Interviewer: The starting design is an antibody Fv: VH: EVQLVESGGVLVKPGGSLKLSCAASGFTFSDHFMSWVRQTPEKRLEWVATINDDGSETYYTDDVKGRFTVSRDNARNNLFLQMSHLRSEDTGIYYCSRFDGTRGYGFWGRGTTLTVSS VL: DIQMTQSPTSLSVSVGETVTITCRISENVENDLAWYQQKEGKSPQLLVYAADKLADGVPSRFSGSGSGTQYSLKINSLQSEDFGNYYCQHYWIMLLTFGGGTKVEIK
Its target is a helix-turn-helix transcriptional regulator from Limosilactobacillus, possibly just one domain: MVENTIASQIKKYRNSRGWTQSQLADKLSVSKQTISNWETGIKVPRMGSLQKLANLFNVKIGEITNASIKNEVKETKTADLADEDTIFTYEGRQIPPEDLEYMKRLLRGGK

In silico complex, binder last:
Amino acid sequence: MVENTIASQIKKYRNSRGWTQSQLADKLSVSKQTISNWETGIKVPRMGSLQKLANLFNVKIGEITNASIKNEVKETKTADLADEDTIFTYEGRQIPPEDLEYMKRLLRGGK
Amino acid sequence: EVQLVESGGVLVKPGGSLKLSCAASGFTFSDHFMSWVRQTPEKRLEWVATINDDGSETYYTDDVKGRFTVSRDNARNNLFLQMSHLRSEDTGIYYCSRFDGTRGYGFWGRGTTLTVSS
Amino acid sequence: DIQMTQSPTSLSVSVGETVTITCRISENVENDLAWYQQKEGKSPQLLVYAADKLADGVPSRFSGSGSGTQYSLKINSLQSEDFGNYYCQHYWIMLLTFGGGTKVEIK
Repeated sequence: MVENTIASQIKKYRNSRGWTQSQLADKLSVSKQTISNWETGIKVPRMGSLQKLANLFNVKIGEITNASIKNEVKETKTADLADEDTIFTYEGRQIPPEDLEYMKRLLRGGK
Repeated sequence: EVQLVESGGVLVKPGGSLKLSCAASGFTFSDHFMSWVRQTPEKRLEWVATINDDGSETYYTDDVKGRFTVSRDNARNNLFLQMSHLRSEDTGIYYCSRFDGTRGYGFWGRGTTLTVSS
Repeated sequence: DIQMTQSPTSLSVSVGETVTITCRISENVENDLAWYQQKEGKSPQLLVYAADKLADGVPSRFSGSGSGTQYSLKINSLQSEDFGNYYCQHYWIMLLTFGGGTKVEIK
């Protein structure tokens, strides 16, 4: 399953603004074929083009580049301490179960 | 000359179904987003649905999600609105309009009237 | 949801008067705002797009202004053919919303 690719994000944001590929091409001073190649994944936009896209869509560049750059851009990740299927680590070591329970007790107000 | 001609509006009982059509001419239909906009008896305008140029993306106002489906046939220059589970609140004039994200609604059809009444 | 409040709801005015209709929007729509005129028995027609640009064939007595969350349509020296209903509408994102309308009547 292909998830948040650059190609799919460009298509998503362009359509949400009601712009055709030709209109987006005009706004970026590129050809319609360039937009089509980006949206089909045949070519990947260079960083300069990605920044222009982010500015046009009024989004952060990471919302377009979710694949490789997403791992290095600070994104809020959430995990529930009550989720028994999640292993929590600190400095590369798994947090002992008794310490996790202590953390849960603190958050519940000592209950 | 851009022309948009809606058809299919009739009297329907609540819970019923109906398909509206819009025939487009005078422009390259497949190069444009298309919308359905309705006008209530109180003269309020309400956006209903939009479909992008190649039909790969559709958008709906919350009130009609799950009940209405917008579609297009680019080979025959037709826009459609399939409606189901109709309510009295769906009564109104349904306009076919060409949408442009840089200009809004520059071209409107004459509308087709849907009445939902027992 | 983007809320749009159009005022006034109605106006009763004489030919030659200047009319201003306002549209307040709950979010910044970056000037992606249009104004439409609808005469009795007819479809809406685009008057202004992009907040301040006149559509083709619209008389210069019409003008749009504003930015961000507040926009206005002005009709200078209103003519008898200008009465009808007026609507604002944003097209910022695909959750398109119209104002409630303003009825302009000749006094």
How does the antibody sit?

Designer: Every structure and outcome here comes from prediction, and none from an assay. Numbering is sequential along each chain; H: and L: mark the heavy and light chains, and unprefixed residues are the target's.

The antibody covers a helix end and the following loop. CDR-H2 faces Lys11, Asn15 and Ser16, H:Phe33 lies across the loop, and CDR-H3 reaches Gly18 and Gln23. CDR-L3 hydrogen-bonds to Ser16 and Arg17, and L:Asp32 forms a salt bridge with Arg17.

Interviewer: L:Trp92 rests against Arg17 and Asn58, with a backbone hydrogen bond to Arg17. If we introduce L:Trp92→Phe, should we expect improvement?

Designer: Yes, improvement is expected, and this becomes the incumbent, the design to beat. Phenylalanine keeps both Arg17 interactions but loses Asn58. The smaller ring may fit more comfortably, though the contacts don't explain the gain.

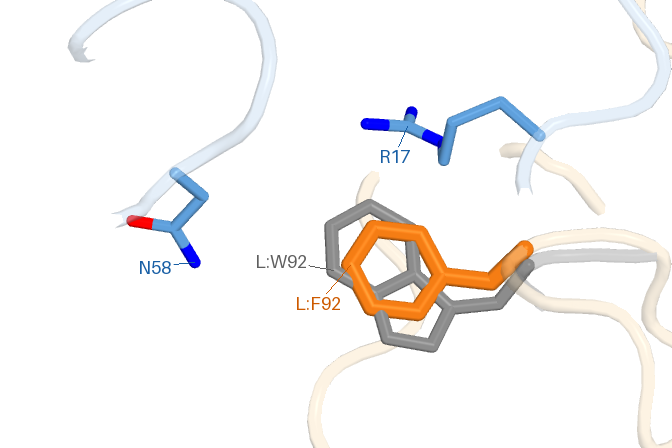
L:Trp92→Phe beside Arg17 and Asn58, with the old side chain gray, the new one orange and target residues blue. The close-ups each come from a single predicted structure, whose polar contacts are dashed; the text counts only contacts that most of the models share.

Interviewer: H:Asp53 grazes Thr20, while H:Phe99 leans on Gly18 and H:Gly101 bonds with it backbone to backbone. Would ordering H:Asp53→Pro, H:Phe99→Asn and H:Gly101→Gln together give me a better binder?

Designer: No, a far worse one is predicted, with no reliable pose. Disturbing both partners of Gly18 could be responsible, but so could a proline stiffening CDR-H2.

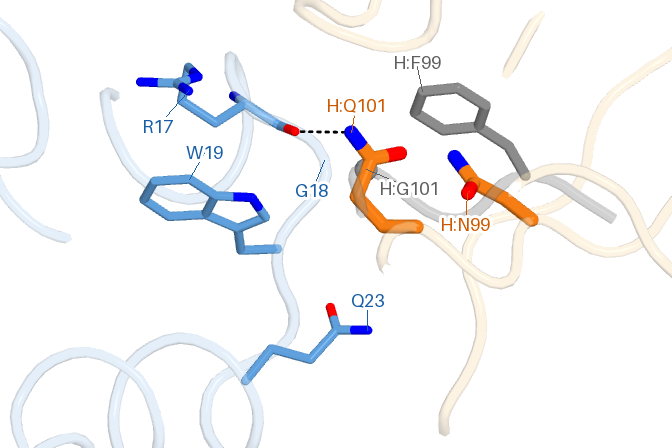
H:Gly101→Gln and H:Phe99→Asn near Arg17, Gly18, Trp19 and Gln23.

Interviewer: H:Asp31, like H:Asp53, only brushes Thr20, and H:Asn52 hydrogen-bonds and packs with Asn15. What is your verdict on H:Asp31→Gly, H:Asn52→Asp and H:Asp53→Gly?

Designer: Unfavourable; predicted binding falls sharply. H:Asp52 keeps the hydrogen bond and adds a salt bridge to Lys11, and H:Thr102 bonds to Gln23, but H:Glu57 leaves Asn15. Two new glycines may loosen the loops, though no substitution can be singled out.

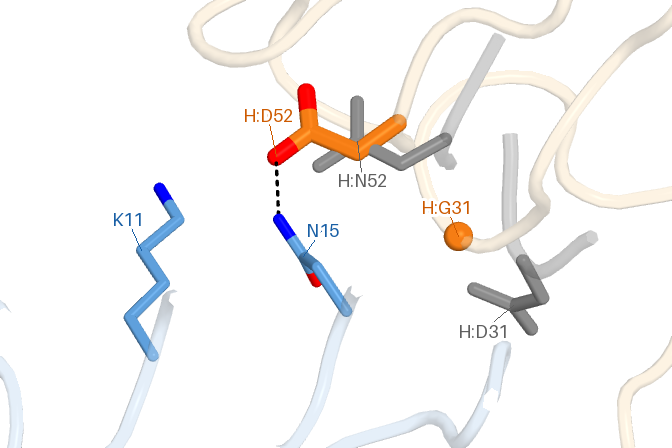
H:Asn52→Asp and H:Asp31→Gly, with Lys11 and Asn15.

Interviewer: H:Phe33 covers Asn15, Gly18 and Trp19, L:Phe92 lies along Arg17, and H:Asp31 skims Thr20. If I introduce H:Asp31→Asn, H:Phe33→Ile and L:Phe92→Thr, does binding go down?

Designer: Yes, it drops steeply in the prediction, and the antibody has no convincing placement. Losing two aromatic faces at once is a plausible cause.

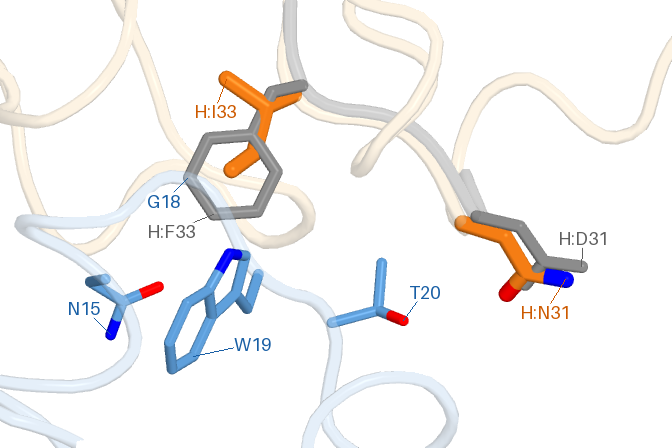
H:Phe33→Ile and H:Asp31→Asn laid onto the earlier design's pose, with Asn15, Gly18, Trp19 and Thr20.

Interviewer: H:Ser56 hydrogen-bonds to Lys11, H:Asp100 does so to Gln23, and H:Tyr59 sits against Asn15 and Ser16 in the starting design. If we make H:Ser56→Phe, H:Tyr59→Gln and H:Asp100→Tyr, do we lose affinity?

Designer: Yes, predicted affinity falls a long way, and the pose is uncertain. Two small polar groups become bulky rings and an existing ring disappears; any of these could matter.

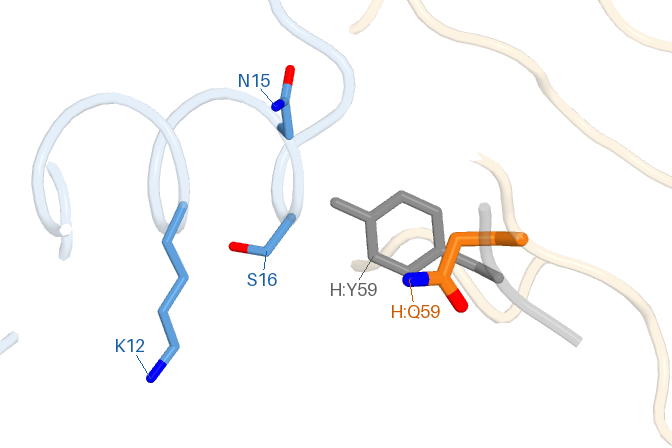
H:Tyr59→Gln near Lys12, Asn15 and Ser16.

Interviewer: Take that hydrogen bond to Gln23 on its own. Good or bad for binding: H:Asp100→Thr?

Designer: Very bad, by the prediction. Threonine only grazes Gly18 and Gln23. Its hydroxyl probably cannot reach the glutamine amide as the carboxylate does, so being polar is not enough.

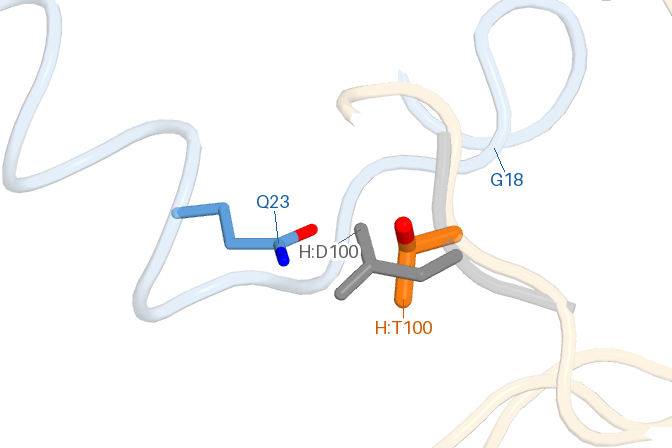
H:Asp100→Thr beside Gly18 and Gln23.

Interviewer: H:Thr102 makes glancing contact with Trp19, Gln23 and Lys27. Should we expect H:Thr102→Tyr to improve the binder?

Designer: No, expect a large decline. No dependable pose emerges. Perhaps the ring is too big here, since a light contact need not mean spare room.

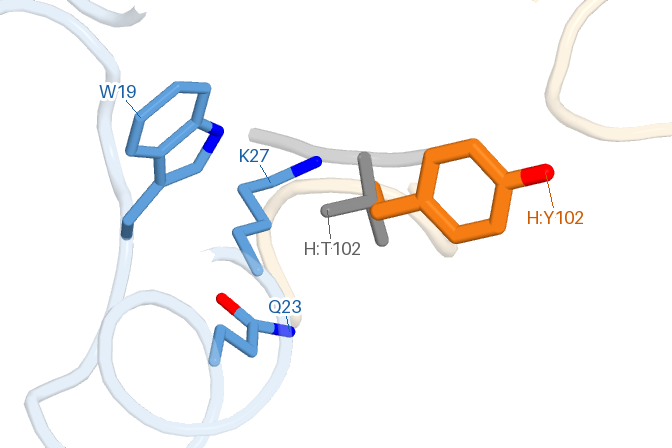
H:Thr102→Tyr near Trp19, Gln23 and Lys27.

Interviewer: H:Asp53 is similarly marginal, at Thr20. Would H:Asp53→Tyr give me a better binder?

Designer: No, a much worse one is predicted, again without a trustworthy pose. Proline and glycine here also belong to poor variants, so the aspartate may support the loop's shape, although only tyrosine is tested alone.

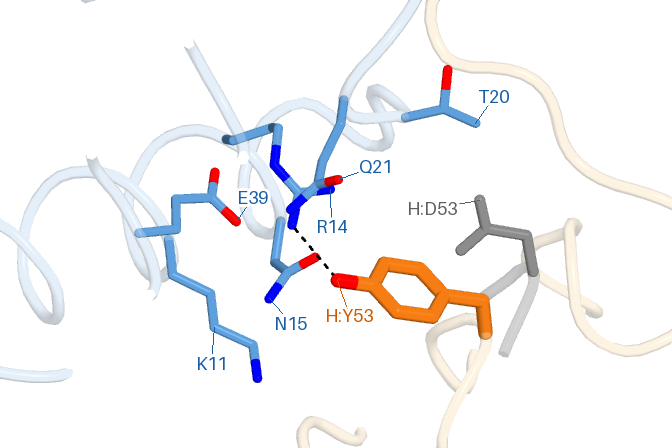
H:Asp53→Tyr with Lys11, Arg14, Asn15, Thr20, Gln21 and Glu39.

Interviewer: L:Phe92 has its ring against Arg17 and its backbone bonded to it. What verdict would you give L:Phe92→Met?

Designer: Unfavourable; computed binding goes down. Methionine merely brushes Ser16 and Arg17, and the arginine's salt bridge shifts from L:Asp32 to L:Glu30. A flat ring probably positions Arg17 better than a flexible chain does.

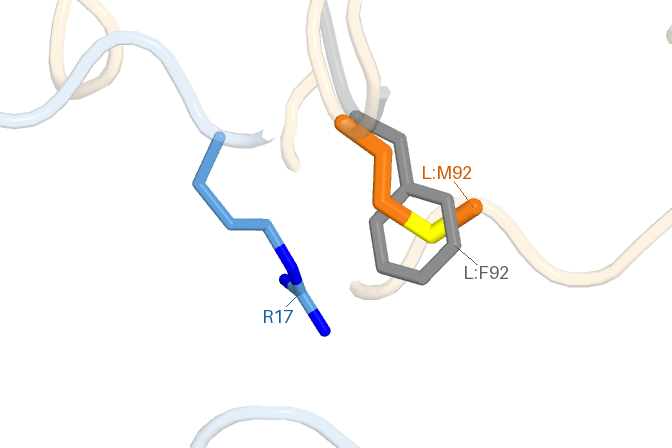
L:Phe92→Met beside Arg17.

Interviewer: H:Ser56 bonds to Lys11, L:Val29 has no consistent target contact, and L:Phe92 still holds Arg17. With H:Ser56→Asp, L:Val29→Ile and L:Phe92→Tyr, does binding go down?

Designer: No, it is predicted to go up, and all three substitutions enter the incumbent. H:Asp56 makes a salt bridge with Lys11, while L:Tyr92 keeps the Arg17 interactions and adds a hydrogen bond to Asn58. L:Ile29 stays off the target. H:Phe33 also meets Thr20, and L:Ile93 meets Ser16. The new polar pairings are plausible contributors, but the credit cannot be divided.

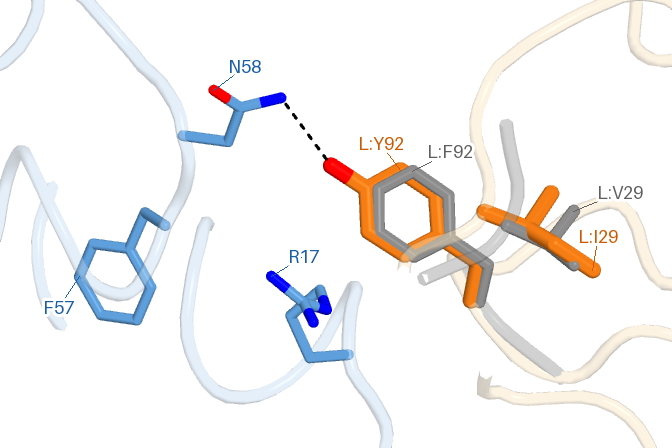
L:Phe92→Tyr and L:Val29→Ile, with the target's Arg17, Phe57 and Asn58.

Interviewer: Now H:Phe33 spans Asn15 and Gly18 through Thr20, H:Asn52 bonds to Asn15, and L:Tyr92 links Arg17 and Asn58. Do we lose affinity with H:Phe33→Trp, H:Asn52→Asp and L:Tyr92→Phe?

Designer: Yes, modelled affinity falls heavily, leaving no credible pose. Phenylalanine at L:92 is tolerated in earlier designs, so I suspect the larger ring or the added charge, without being able to separate them.

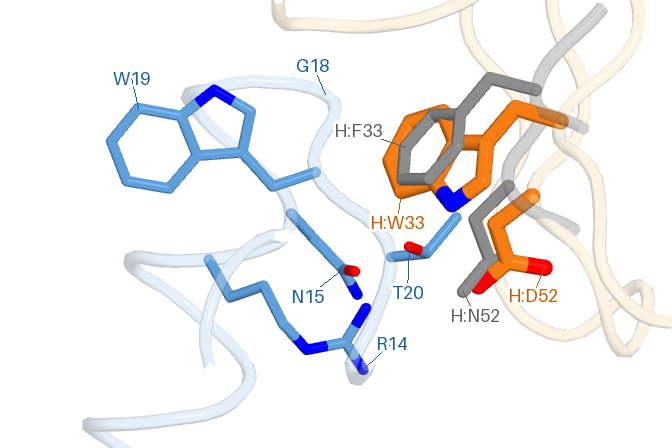
H:Phe33→Trp and H:Asn52→Asp near Arg14, Asn15, Gly18, Trp19 and Thr20.

Interviewer: L:Tyr92 lies against that positively charged Arg17 while bonding to Asn58. Good or bad: L:Tyr92→Glu?

Designer: Bad, with a large predicted loss. Glutamate does form a salt bridge with Arg17, but L:Asp32 loses its own. The ring packing and both hydrogen bonds vanish, and L:Ile93 leaves Ser16. It apparently duplicates an existing role at the cost of the ring's.

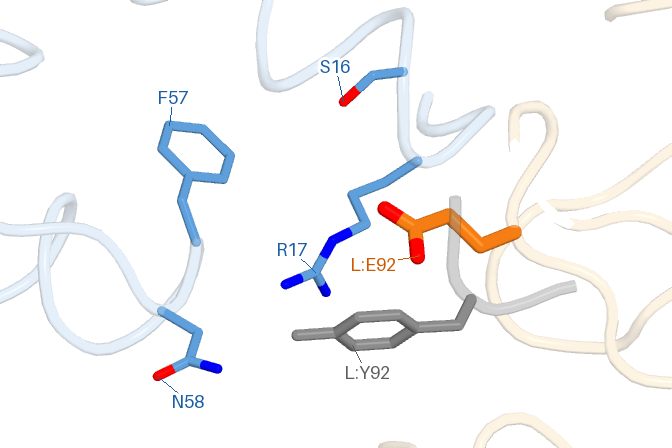
L:Tyr92→Glu with the target's Ser16, Arg17, Phe57 and Asn58.

Interviewer: H:Asn52 both packs and hydrogen-bonds with Asn15. Should we expect improvement from H:Asn52→Ser?

Designer: No, expect no meaningful change, so the incumbent stays. Serine hardly reaches Asn15, and H:Phe33 loses Thr20, but H:Asp56 settles against Lys11 and H:Tyr59 against Ser16. Those neighbours may compensate, and the hydrogen bond looks dispensable.

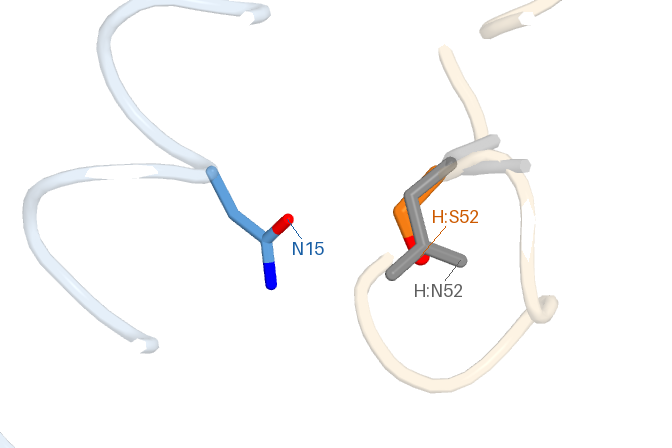
H:Asn52→Ser beside Asn15.

Interviewer: L:Glu30 lightly touches Arg17 and Asn58. Would ordering L:Glu30→Thr give me a better binder?

Designer: No, an equivalent one is predicted, and we keep the glutamate. Threonine just skims Arg17. With L:Asp32 already pairing with the arginine, this second acid probably adds little.

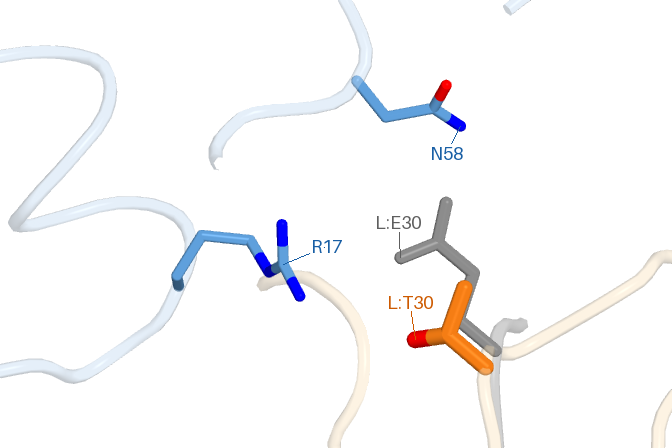
L:Glu30→Thr near Arg17 and Asn58.

Interviewer: H:Glu57, in CDR-H2, rests on Asn15. What is your verdict on H:Glu57→Phe?

Designer: Favourable; predicted binding goes up, making this the incumbent. The ring lies across Lys11, Lys12 and Asn15, and H:Tyr59 gains contact with Ser16. Lysines have long hydrocarbon stems beneath their charged tips, which likely offer a surface that phenylalanine covers better than glutamate.

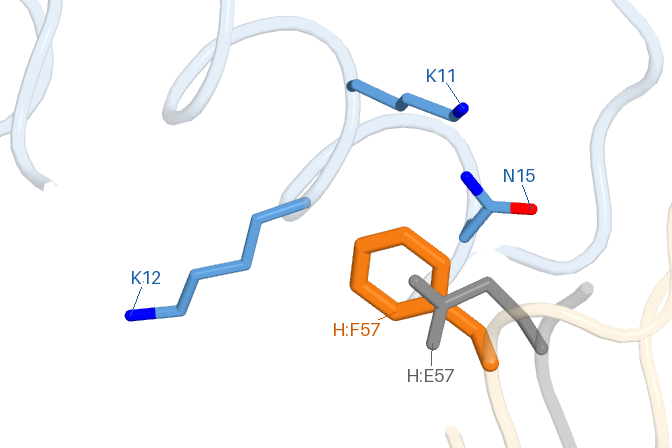
H:Glu57→Phe with Lys11, Lys12 and Asn15.

Interviewer: H:Phe99 leans on Gly18. If I introduce H:Phe99→Asp, does binding go down?

Designer: Yes, the predicted drop is large, and no pose is well supported. Glycine leaves its backbone exposed for a ring to cover, and a small charged group presumably does that poorly. The earlier variant containing asparagine here fits that reading.

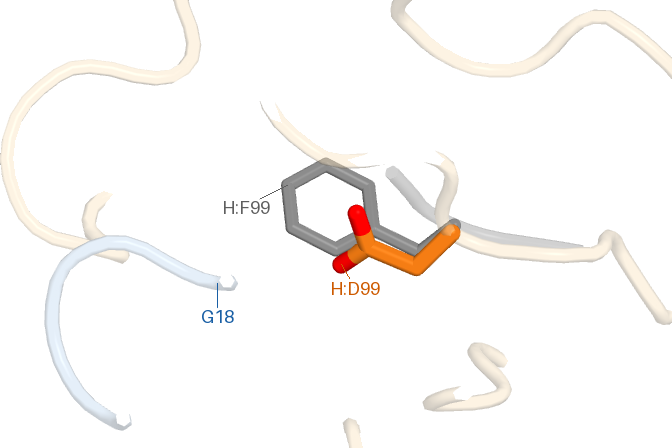
H:Phe99→Asp laid onto the earlier design's pose, beside Gly18.

Interviewer: H:Asn52 still bonds and packs with Asn15. If we make H:Asn52→Gln, do we lose affinity?

Designer: Yes, computed affinity falls markedly. Yet glutamine keeps both interactions, and H:Asp54 gains a salt bridge to Lys11, so the contacts don't explain it. Since serine is tolerated, the extra length may strain the fit.

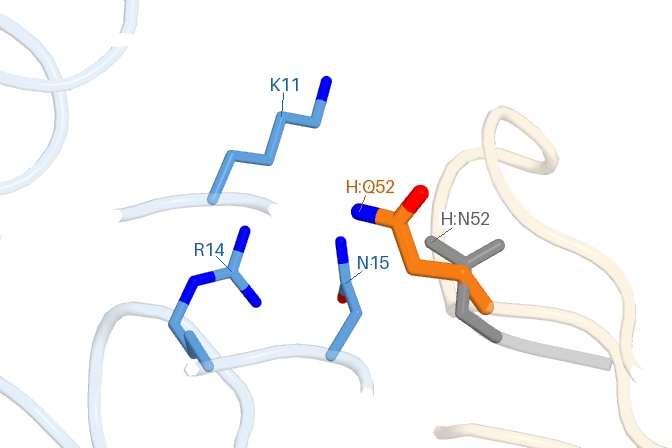
H:Asn52→Gln near Lys11, Arg14 and Asn15.

Interviewer: H:Phe33 lies over Asn15, Gly18 and Trp19. Good or bad for binding: H:Phe33→Ile alone?

Designer: Bad, and the predicted loss is large. Isoleucine retains only Gly18, and a new salt bridge from H:Asp54 to Lys11 does not make up for it. A branched side chain probably cannot span this surface as the flat ring does.

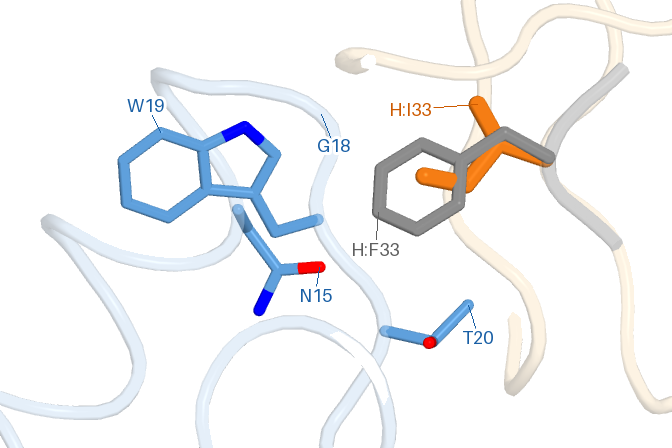
H:Phe33→Ile with Asn15, Gly18, Trp19 and Thr20.

Interviewer: Which design comes out best overall?

Designer: The one carrying H:Ser56→Asp, H:Glu57→Phe, L:Val29→Ile and L:Trp92→Tyr, the last reached by way of phenylalanine. It is predicted to bind far better than the start, and its modelled interface is confident.
Its sequence is: VH: EVQLVESGGVLVKPGGSLKLSCAASGFTFSDHFMSWVRQTPEKRLEWVATINDDGDFTYYTDDVKGRFTVSRDNARNNLFLQMSHLRSEDTGIYYCSRFDGTRGYGFWGRGTTLTVSS VL: DIQMTQSPTSLSVSVGETVTITCRISENIENDLAWYQQKEGKSPQLLVYAADKLADGVPSRFSGSGSGTQYSLKINSLQSEDFGNYYCQHYYIMLLTFGGGTKVEIK

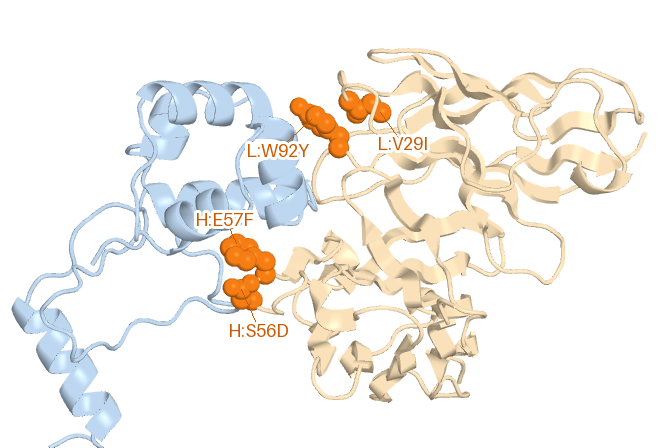
The whole final complex, with the target pale blue, the binder pale orange and side chains that differ from the start as orange spheres.

Interviewer: So what does this target want from a binder?

Designer: The predictions favor aromatic rings over the helix end and loop: phenylalanine at H:33 across Asn15, Gly18 and Trp19, at H:99 on Gly18, and at H:57 along the two lysines. L:92 favors a ring against Arg17, and tyrosine also reaches Asn58. H:Tyr59 and L:Ile93 rest against Ser16, though neither is tested alone.

Around these, the favored design pairs H:Asp100 with Gln23, L:Asp32 with Arg17 and H:Asp56 with Lys11, while H:Gly101 and L:Met94 make backbone bonds to Gly18 and Ser16. H:52 suits something small and neutral, asparagine or serine, and L:30 tolerates losing its charge.

The predictions argue against trading the central rings for aliphatic or charged side chains, lengthening H:52, or putting tyrosine at H:53 or H:102. They also warn against judging a variant by a new salt bridge, since several gain one and are still expected to bind worse.